The surface this minibinder covers has two characters. On one side, acidic side chains line a helix and cluster at the ends of the neighboring strands; on the other, a loop and the start of another helix present a proline and aromatic rings. It belongs to a response regulator from Chitinolyticbacter, and the sequence here may be just one domain of that protein.

The target sequence is: MLTVLILEDHADLLECVAEELECLGHRPICSRTIDEARAQLAKHDDISVLITDLQLDGEMRGEAFALAAQAAHPGLRVVVTTGHSAEKLSEEGRRRFALLCKPYTFDALAQAIASPPPTPGMP

The 69-residue starting binder is: QRSASFFKYLTIARLAAEKFRERGDEKAKALLERLLRSFGDDAEEYLERLKKAKTAEELVEIINEYFFR

Predicted complex (target, then binder):
Amino acid sequence: MLTVLILEDHADLLECVAEELECLGHRPICSRTIDEARAQLAKHDDISVLITDLQLDGEMRGEAFALAAQAAHPGLRVVVTTGHSAEKLSEEGRRRFALLCKPYTFDALAQAIASPPPTPGMP
Amino acid sequence: QRSASFFKYLTIARLAAEKFRERGDEKAKALLERLLRSFGDDAEEYLERLKKAKTAEELVEIINEYFFR
């Protein structure tokens, strides 16, 4: 069982992902804004995974938030979801985060939250 | 030329169809109907087809036809 914080500003997508995580035996914590996600990270010290959109409310704020979250919580694993290519992530973001491209499947989602960051074979 | 909202909607549609296939979840079908209805009048013919669909494959086909028309 993992405690997974989801940052998704679309309520229906957030609900879909949360319900699937529960079916997989995980504990979802839902947030629709960066402020809510930050508050949940401060409140719950057992959050092991953050799933965040790269683009929130029309702005590319997800990477900056994810980097700050990992800095404050060094064991936190991050999955970034996006309709864009990995080219929108900084070089650091590409090293630190798993990427989940839209439209994703439940299998891809499950693999992303269970897997470590990208393969160590990359120098 | 696809917006970020477009990719969110495609994701919702794919996930809802998977829920319908795996669990027979009528809530998943209702979600797709609500999604199409939110797009306005140009989705009406697709909404009527969605209401009649009985398989996840039909749901996916209808949604894809709408988004890629």

All structures and outcomes here are computed rather than measured, with each effect judged by comparing how a structure prediction model rates the interfaces. The binder meets the target mostly through its first helix, with a few contacts from its second. Every substitution is in the binder, and each variant is built on and compared with the reference, the best design so far.

What does Arg14Tyr do? In the starting design, this first-helix arginine lies against the target's Pro103 and Thr105. Predicted binding is much stronger, and the variant becomes the reference. The tyrosine touches only Pro103, so added contacts do not explain the gain. A flat aromatic ring may simply suit the proline better than a flexible, charged chain does.

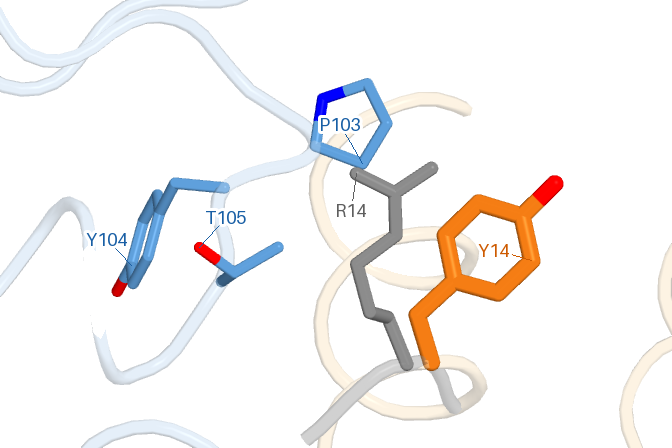
Arg14Tyr is shown with target Pro103, Tyr104 and Thr105, with the old side chain in gray, the new one in orange and the target's residues in blue. In every panel, a dashed line is a polar contact in that particular model; the discussion ignores those that don't recur across predictions.

What about reversing a charge with Glu22Arg? The binder's glutamate sits near another acid, the target's Glu20. The result is a predicted gain, and Arg22 joins Tyr14 in the reference. The arginine forms salt bridges with target Glu20 and Asp107 and rests against Phe106, so the likely benefit is that repulsion has become attraction.

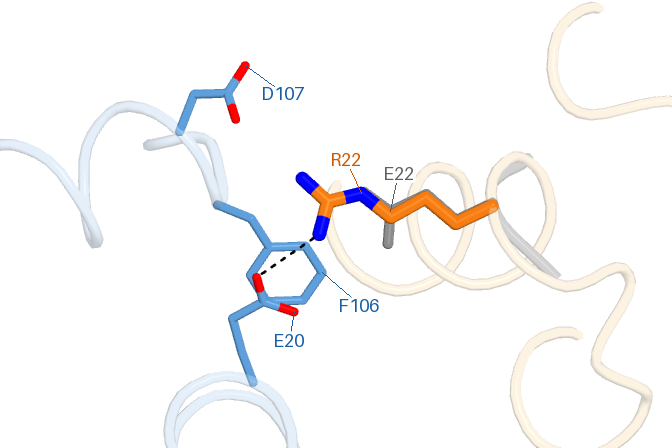
Glu22Arg is shown with target Glu20, Phe106 and Asp107.

How does Leu15Val + Lys19Glu fare? The binder's Leu15 nestles against target Tyr104, Thr105 and Phe106, while its Lys19 pairs with target Glu19 and touches Phe106. This variant is predicted to bind far more weakly and is dropped. The shorter valine meets target Cys16 and Phe106 but misses Tyr104 and Thr105, the new glutamate faces a like charge, and some contacts earlier in the helix disappear. Either substitution could be responsible.

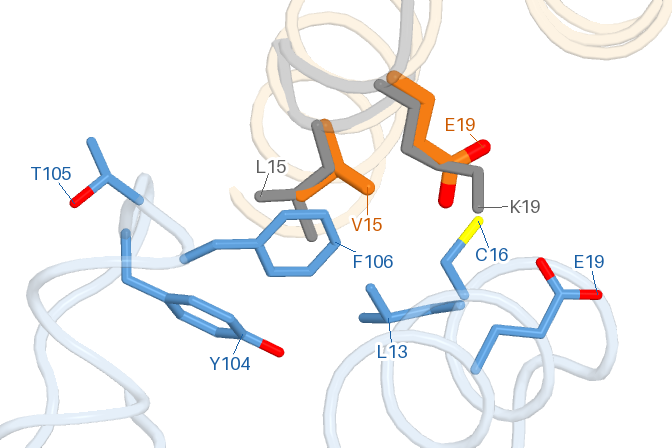
Leu15Val + Lys19Glu is shown with target Leu13, Cys16, Glu19, Tyr104, Thr105 and Phe106.

What happens with Leu10Asp? The leucine lies against the target's Pro103. A large predicted loss follows, so Leu10 stays. Aspartate still reaches the proline, and contacts shift elsewhere along the helix. A plausible cost is holding a charged group, which prefers water, against a nonpolar ring.

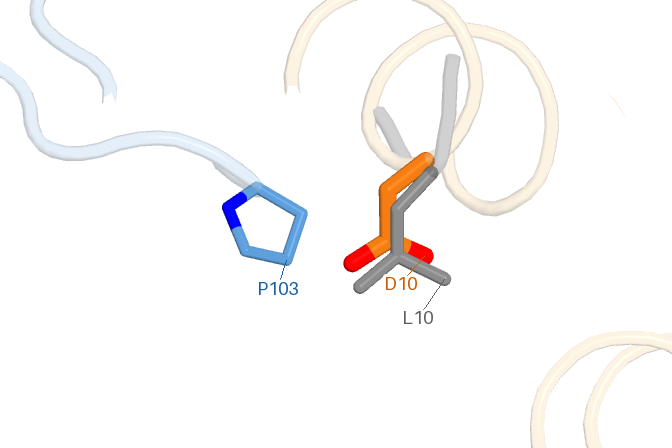
Leu10Asp is shown beside target Pro103.

Does Lys27His, on the second helix, make a difference? The lysine forms salt bridges with the target's Glu15 and Glu19. Predicted binding is about the same, and the reference is kept. Histidine makes no lasting contact with the target, which suggests that those bridges add little, as is common for ion pairs exposed to water.

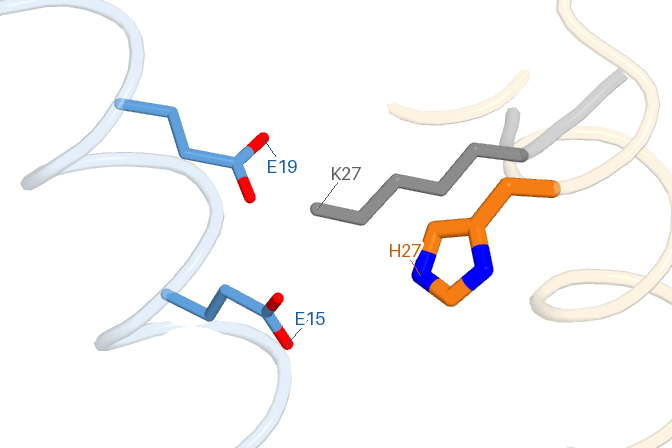
Lys27His is shown with target Glu15 and Glu19.

What comes of Lys8Tyr? The binder's lysine bridges to the target's Glu8, Asp9 and Asp53, touches His10 and Leu13, and lies near the like charge of Lys102. The substitution is computed to be strongly unfavorable and is not kept. Yet the tyrosine is well connected, touching much of the same site and hydrogen bonding to target Asp9, Asp53 and the backbone of Gln55. Neutral contacts apparently cannot replace a positive charge among clustered acids.

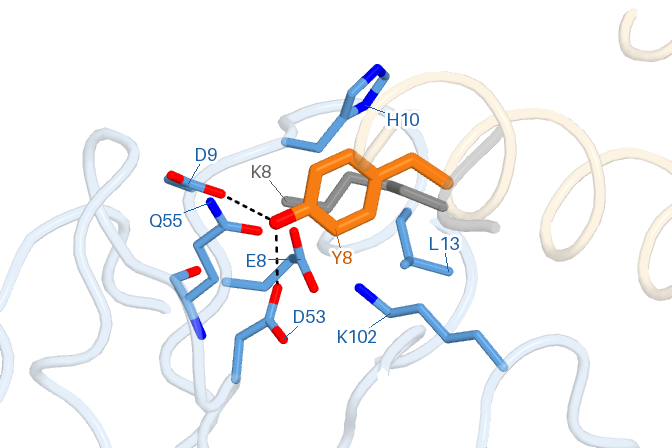
Lys8Tyr is shown with target Glu8, Asp9, His10, Leu13, Asp53, Gln55 and Lys102.

How does the interface respond to Leu10Tyr? Here a ring replaces the leucine that meets target Pro103. Predicted binding is much weaker, and the reference stands. The tyrosine still touches the proline, while the binder's Lys8 loses contact with target Leu13. The contacts explain little, but taken with the aspartate result, this suggests a spot that prefers leucine's shape and wholly nonpolar character.

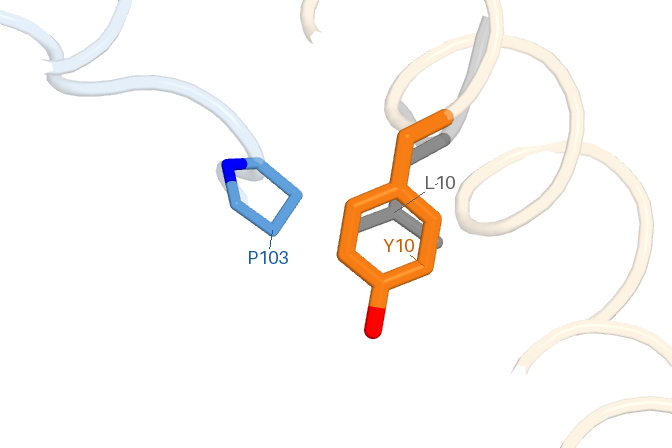
Leu10Tyr is shown beside target Pro103.

What is the effect of Arg34Met? This second-helix arginine makes a salt bridge with the target's Asp12. The variant is predicted to bind more weakly and is set aside. Methionine only grazes Asp12 and cannot pair with its charge, though one substitution cannot tell us whether the cost comes from removing arginine or adding methionine.

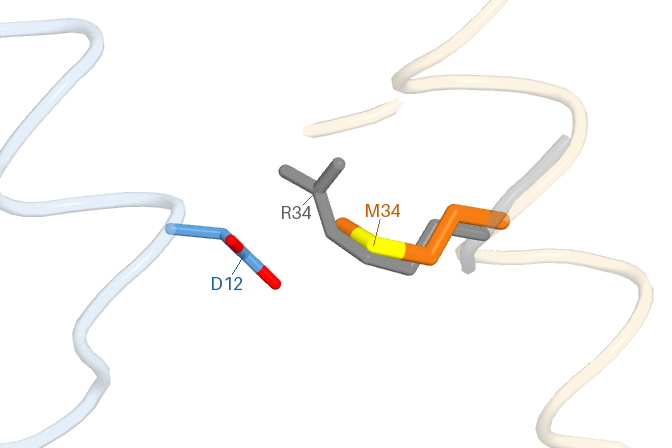
Arg34Met is shown beside target Asp12.

What does Lys19Glu do on its own? The binder's lysine, again, pairs with target Glu19 and touches Phe106. Predicted binding is essentially unchanged, and the reference keeps its lysine. The new glutamate holds on to Phe106 despite the nearby like charge, and the binder's Glu18 gains a hydrogen bond to the Phe106 backbone. This points to Leu15Val, alone or in combination, as the likely source of the earlier pair's loss.

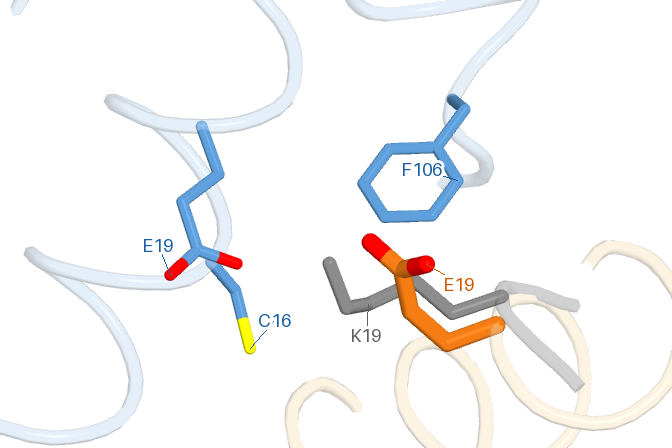
Lys19Glu is shown with target Cys16, Glu19 and Phe106.

Where does Lys8His lead? It replaces the lysine that pairs with the target's Glu8, Asp9 and Asp53. The predicted loss is large, so Lys8 remains. Histidine touches target His10 and Leu13 and hydrogen bonds to Lys102, but the salt bridges are gone. Being shorter and mostly neutral, it probably shares tyrosine's inability to deliver a charge to the acids.

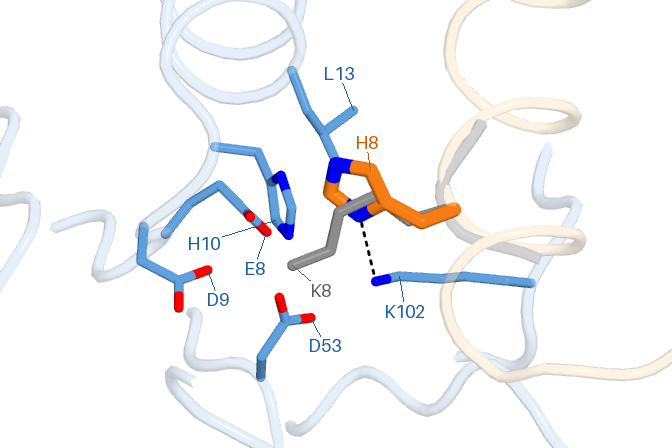
Lys8His is shown with target Glu8, Asp9, His10, Leu13, Asp53 and Lys102.

And Leu10Tyr + Lys27Ile? The leucine contacts target Pro103, and the lysine bridges to target Glu15 and Glu19. The pair is computed to be highly unfavorable and is discarded. Tyrosine stays against the proline, while isoleucine finds no stable partner on the target. Leu10Tyr produces a large predicted loss by itself, so it could account for this one without any help from Lys27Ile.

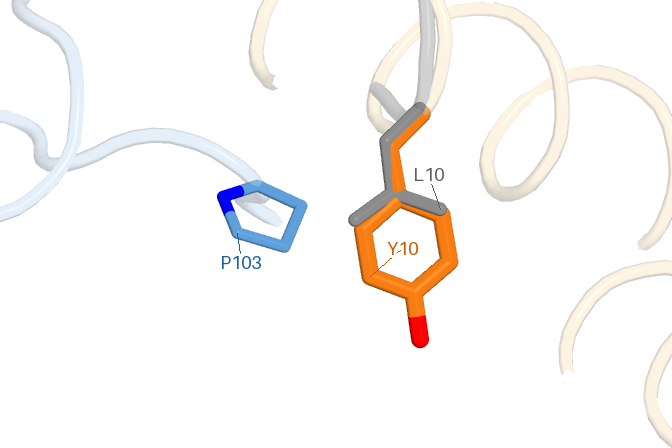
Leu10Tyr is shown with target Pro103.

What changes with Glu18Gln? The binder's glutamate rests on the target's Phe106. Predicted binding hardly moves, and the substitution is not adopted. Glutamine keeps that contact and adds a hydrogen bond to the Phe106 backbone. The two side chains are similar in size, so their packing may matter more here than their charge.

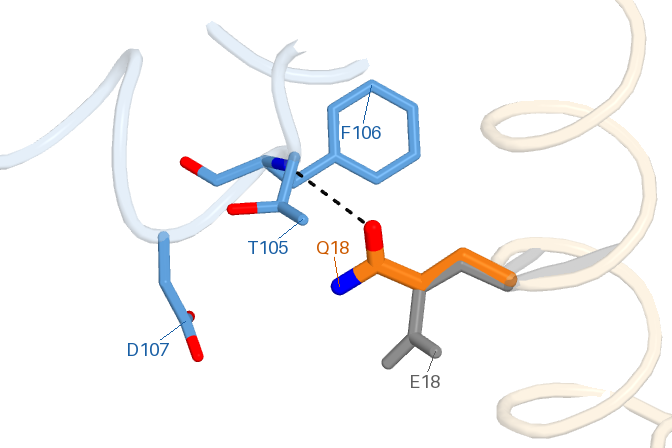
Glu18Gln is shown with target Thr105, Phe106 and Asp107.

How does Arg34Asn compare with the reference? It removes the arginine that pairs with target Asp12. The two designs are about level in predicted binding, and Arg34 is retained. Asparagine has no persistent target contact, so the salt bridge appears dispensable. The loss with methionine then probably reflects something about methionine itself, which the contacts do not reveal.

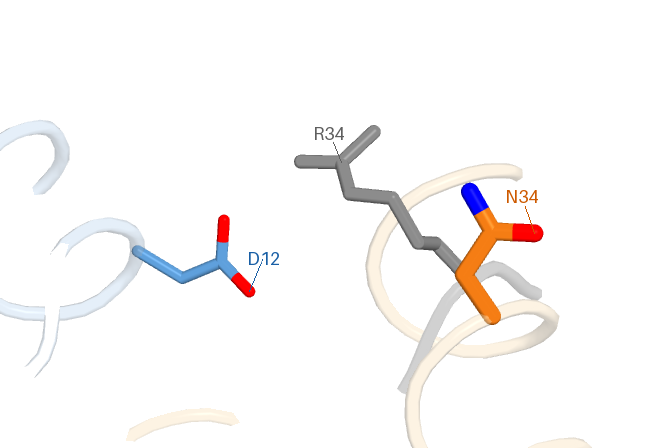
Arg34Asn is shown beside target Asp12.

What follows from Phe7Tyr + Glu33Arg? The phenylalanine sits against the target's Gly83 and Lys102, while the second-helix glutamate has no regular contact with the target. This variant is predicted to bind more tightly, and both substitutions enter the reference. Tyrosine keeps the old contacts and adds target His84, Arg33 also stays off the target, and the binder's Lys27 loses its bridge to target Glu19. The tyrosine's extra reach may help, as may a more positive binder facing an acidic surface, but neither substitution is tested alone.

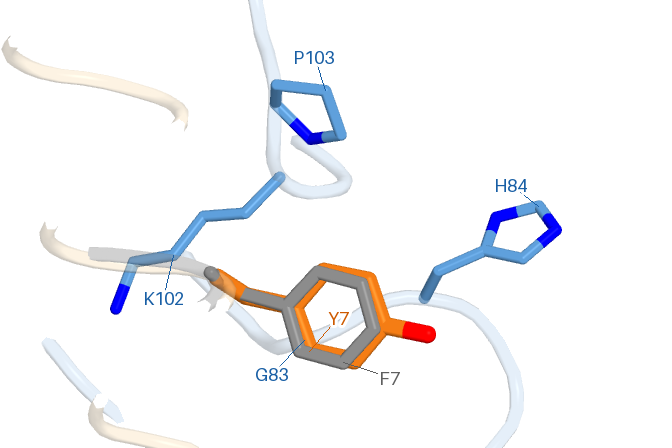
Phe7Tyr is shown with target Gly83, His84, Lys102 and Pro103.

How does Tyr9Lys + Leu10Ala turn out? The binder's tyrosine touches target His10, and the leucine next to it touches Pro103. Predicted binding is far weaker, and neither substitution is kept. Lysine makes no lasting target contact, and alanine only brushes the proline. Lost packing is the likely cause, though the two positions cannot be separated.

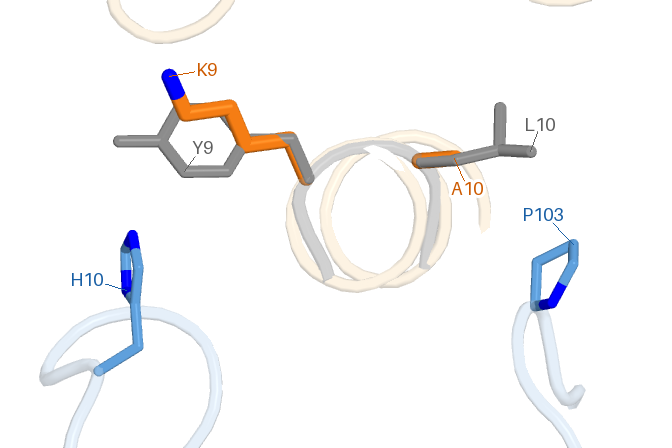
Tyr9Lys + Leu10Ala is shown with target His10 and Pro103.

What about Leu10Ala + Lys19Met? The leucine covers target Pro103, while the lysine engages target Glu19 and Phe106. The outcome is a large predicted loss, leaving the reference as it is. Alanine scarcely reaches the proline, and methionine keeps Phe106 without the salt bridge. Since binder position 19 tolerates even a charge reversal, Leu10Ala is the stronger suspect, although it is never tested by itself.

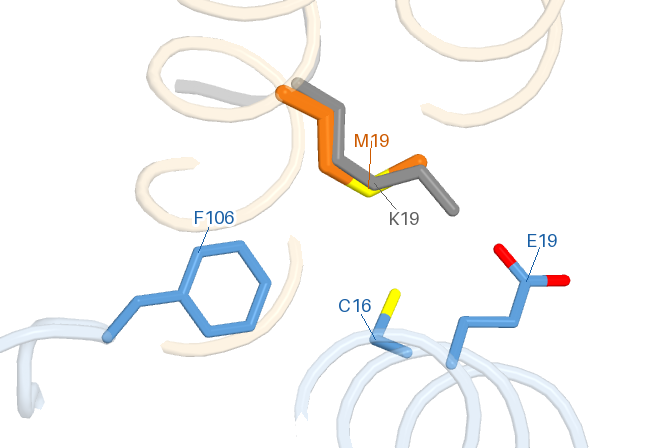
Lys19Met is shown with target Cys16, Glu19 and Phe106.

Does Ile12Val shift the prediction? The isoleucine lies against the target's His10, Asp12 and Leu13. Predicted binding stays about the same, and Ile12 remains. Valine, one carbon smaller, gives up His10 but keeps Asp12 and Leu13, which seems to be enough.

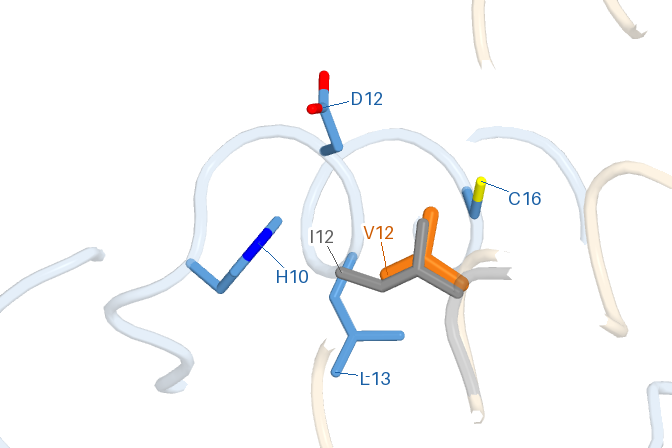
Ile12Val is shown with target His10, Asp12, Leu13 and Cys16.

The best design overall carries Phe7Tyr + Arg14Tyr + Glu22Arg + Glu33Arg. Its predicted binding is much stronger than that of the starting design, and its interface is modelled with confidence.

Its sequence is: QRSASFYKYLTIAYLAAEKFRRRGDEKAKALLRRLLRSFGDDAEEYLERLKKAKTAEELVEIINEYFFR

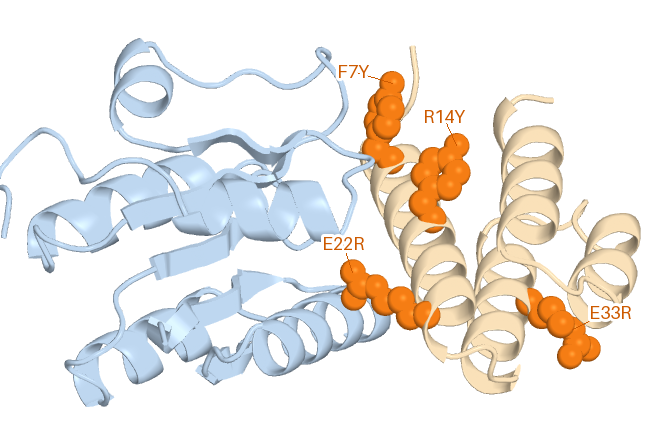
The whole final complex is shown with the target in pale blue, the binder in pale orange and the side chains that differ from the start as orange spheres.

So what does this target want from a binder? The predictions favor a first helix that combines well-placed positive charge with close nonpolar packing. For charge, they favor lysine at binder position 8, reaching the target's Glu8, Asp9 and Asp53, and arginine over glutamate at 22, near target Glu20. For packing, they favor leucine at 10 and tyrosine at 14 against target Pro103, and probably leucine at 15 against target Tyr104, Thr105 and Phe106. Tyrosine at 7 and arginine at 33 are favored as a pair, and the binder's Tyr9 is prudent to keep, although its own contribution is unknown.

There is more freedom elsewhere: valine at 12, glutamine at 18, glutamate at 19, histidine at 27 and asparagine at 34 each leave predicted binding about level, so not every salt bridge needs preserving. What the predictions advise against is a neutral ring at 8, an acidic or bulky aromatic side chain at 10, methionine at 34 and, on the evidence of paired substitutions, shortening the leucine at either 10 or 15.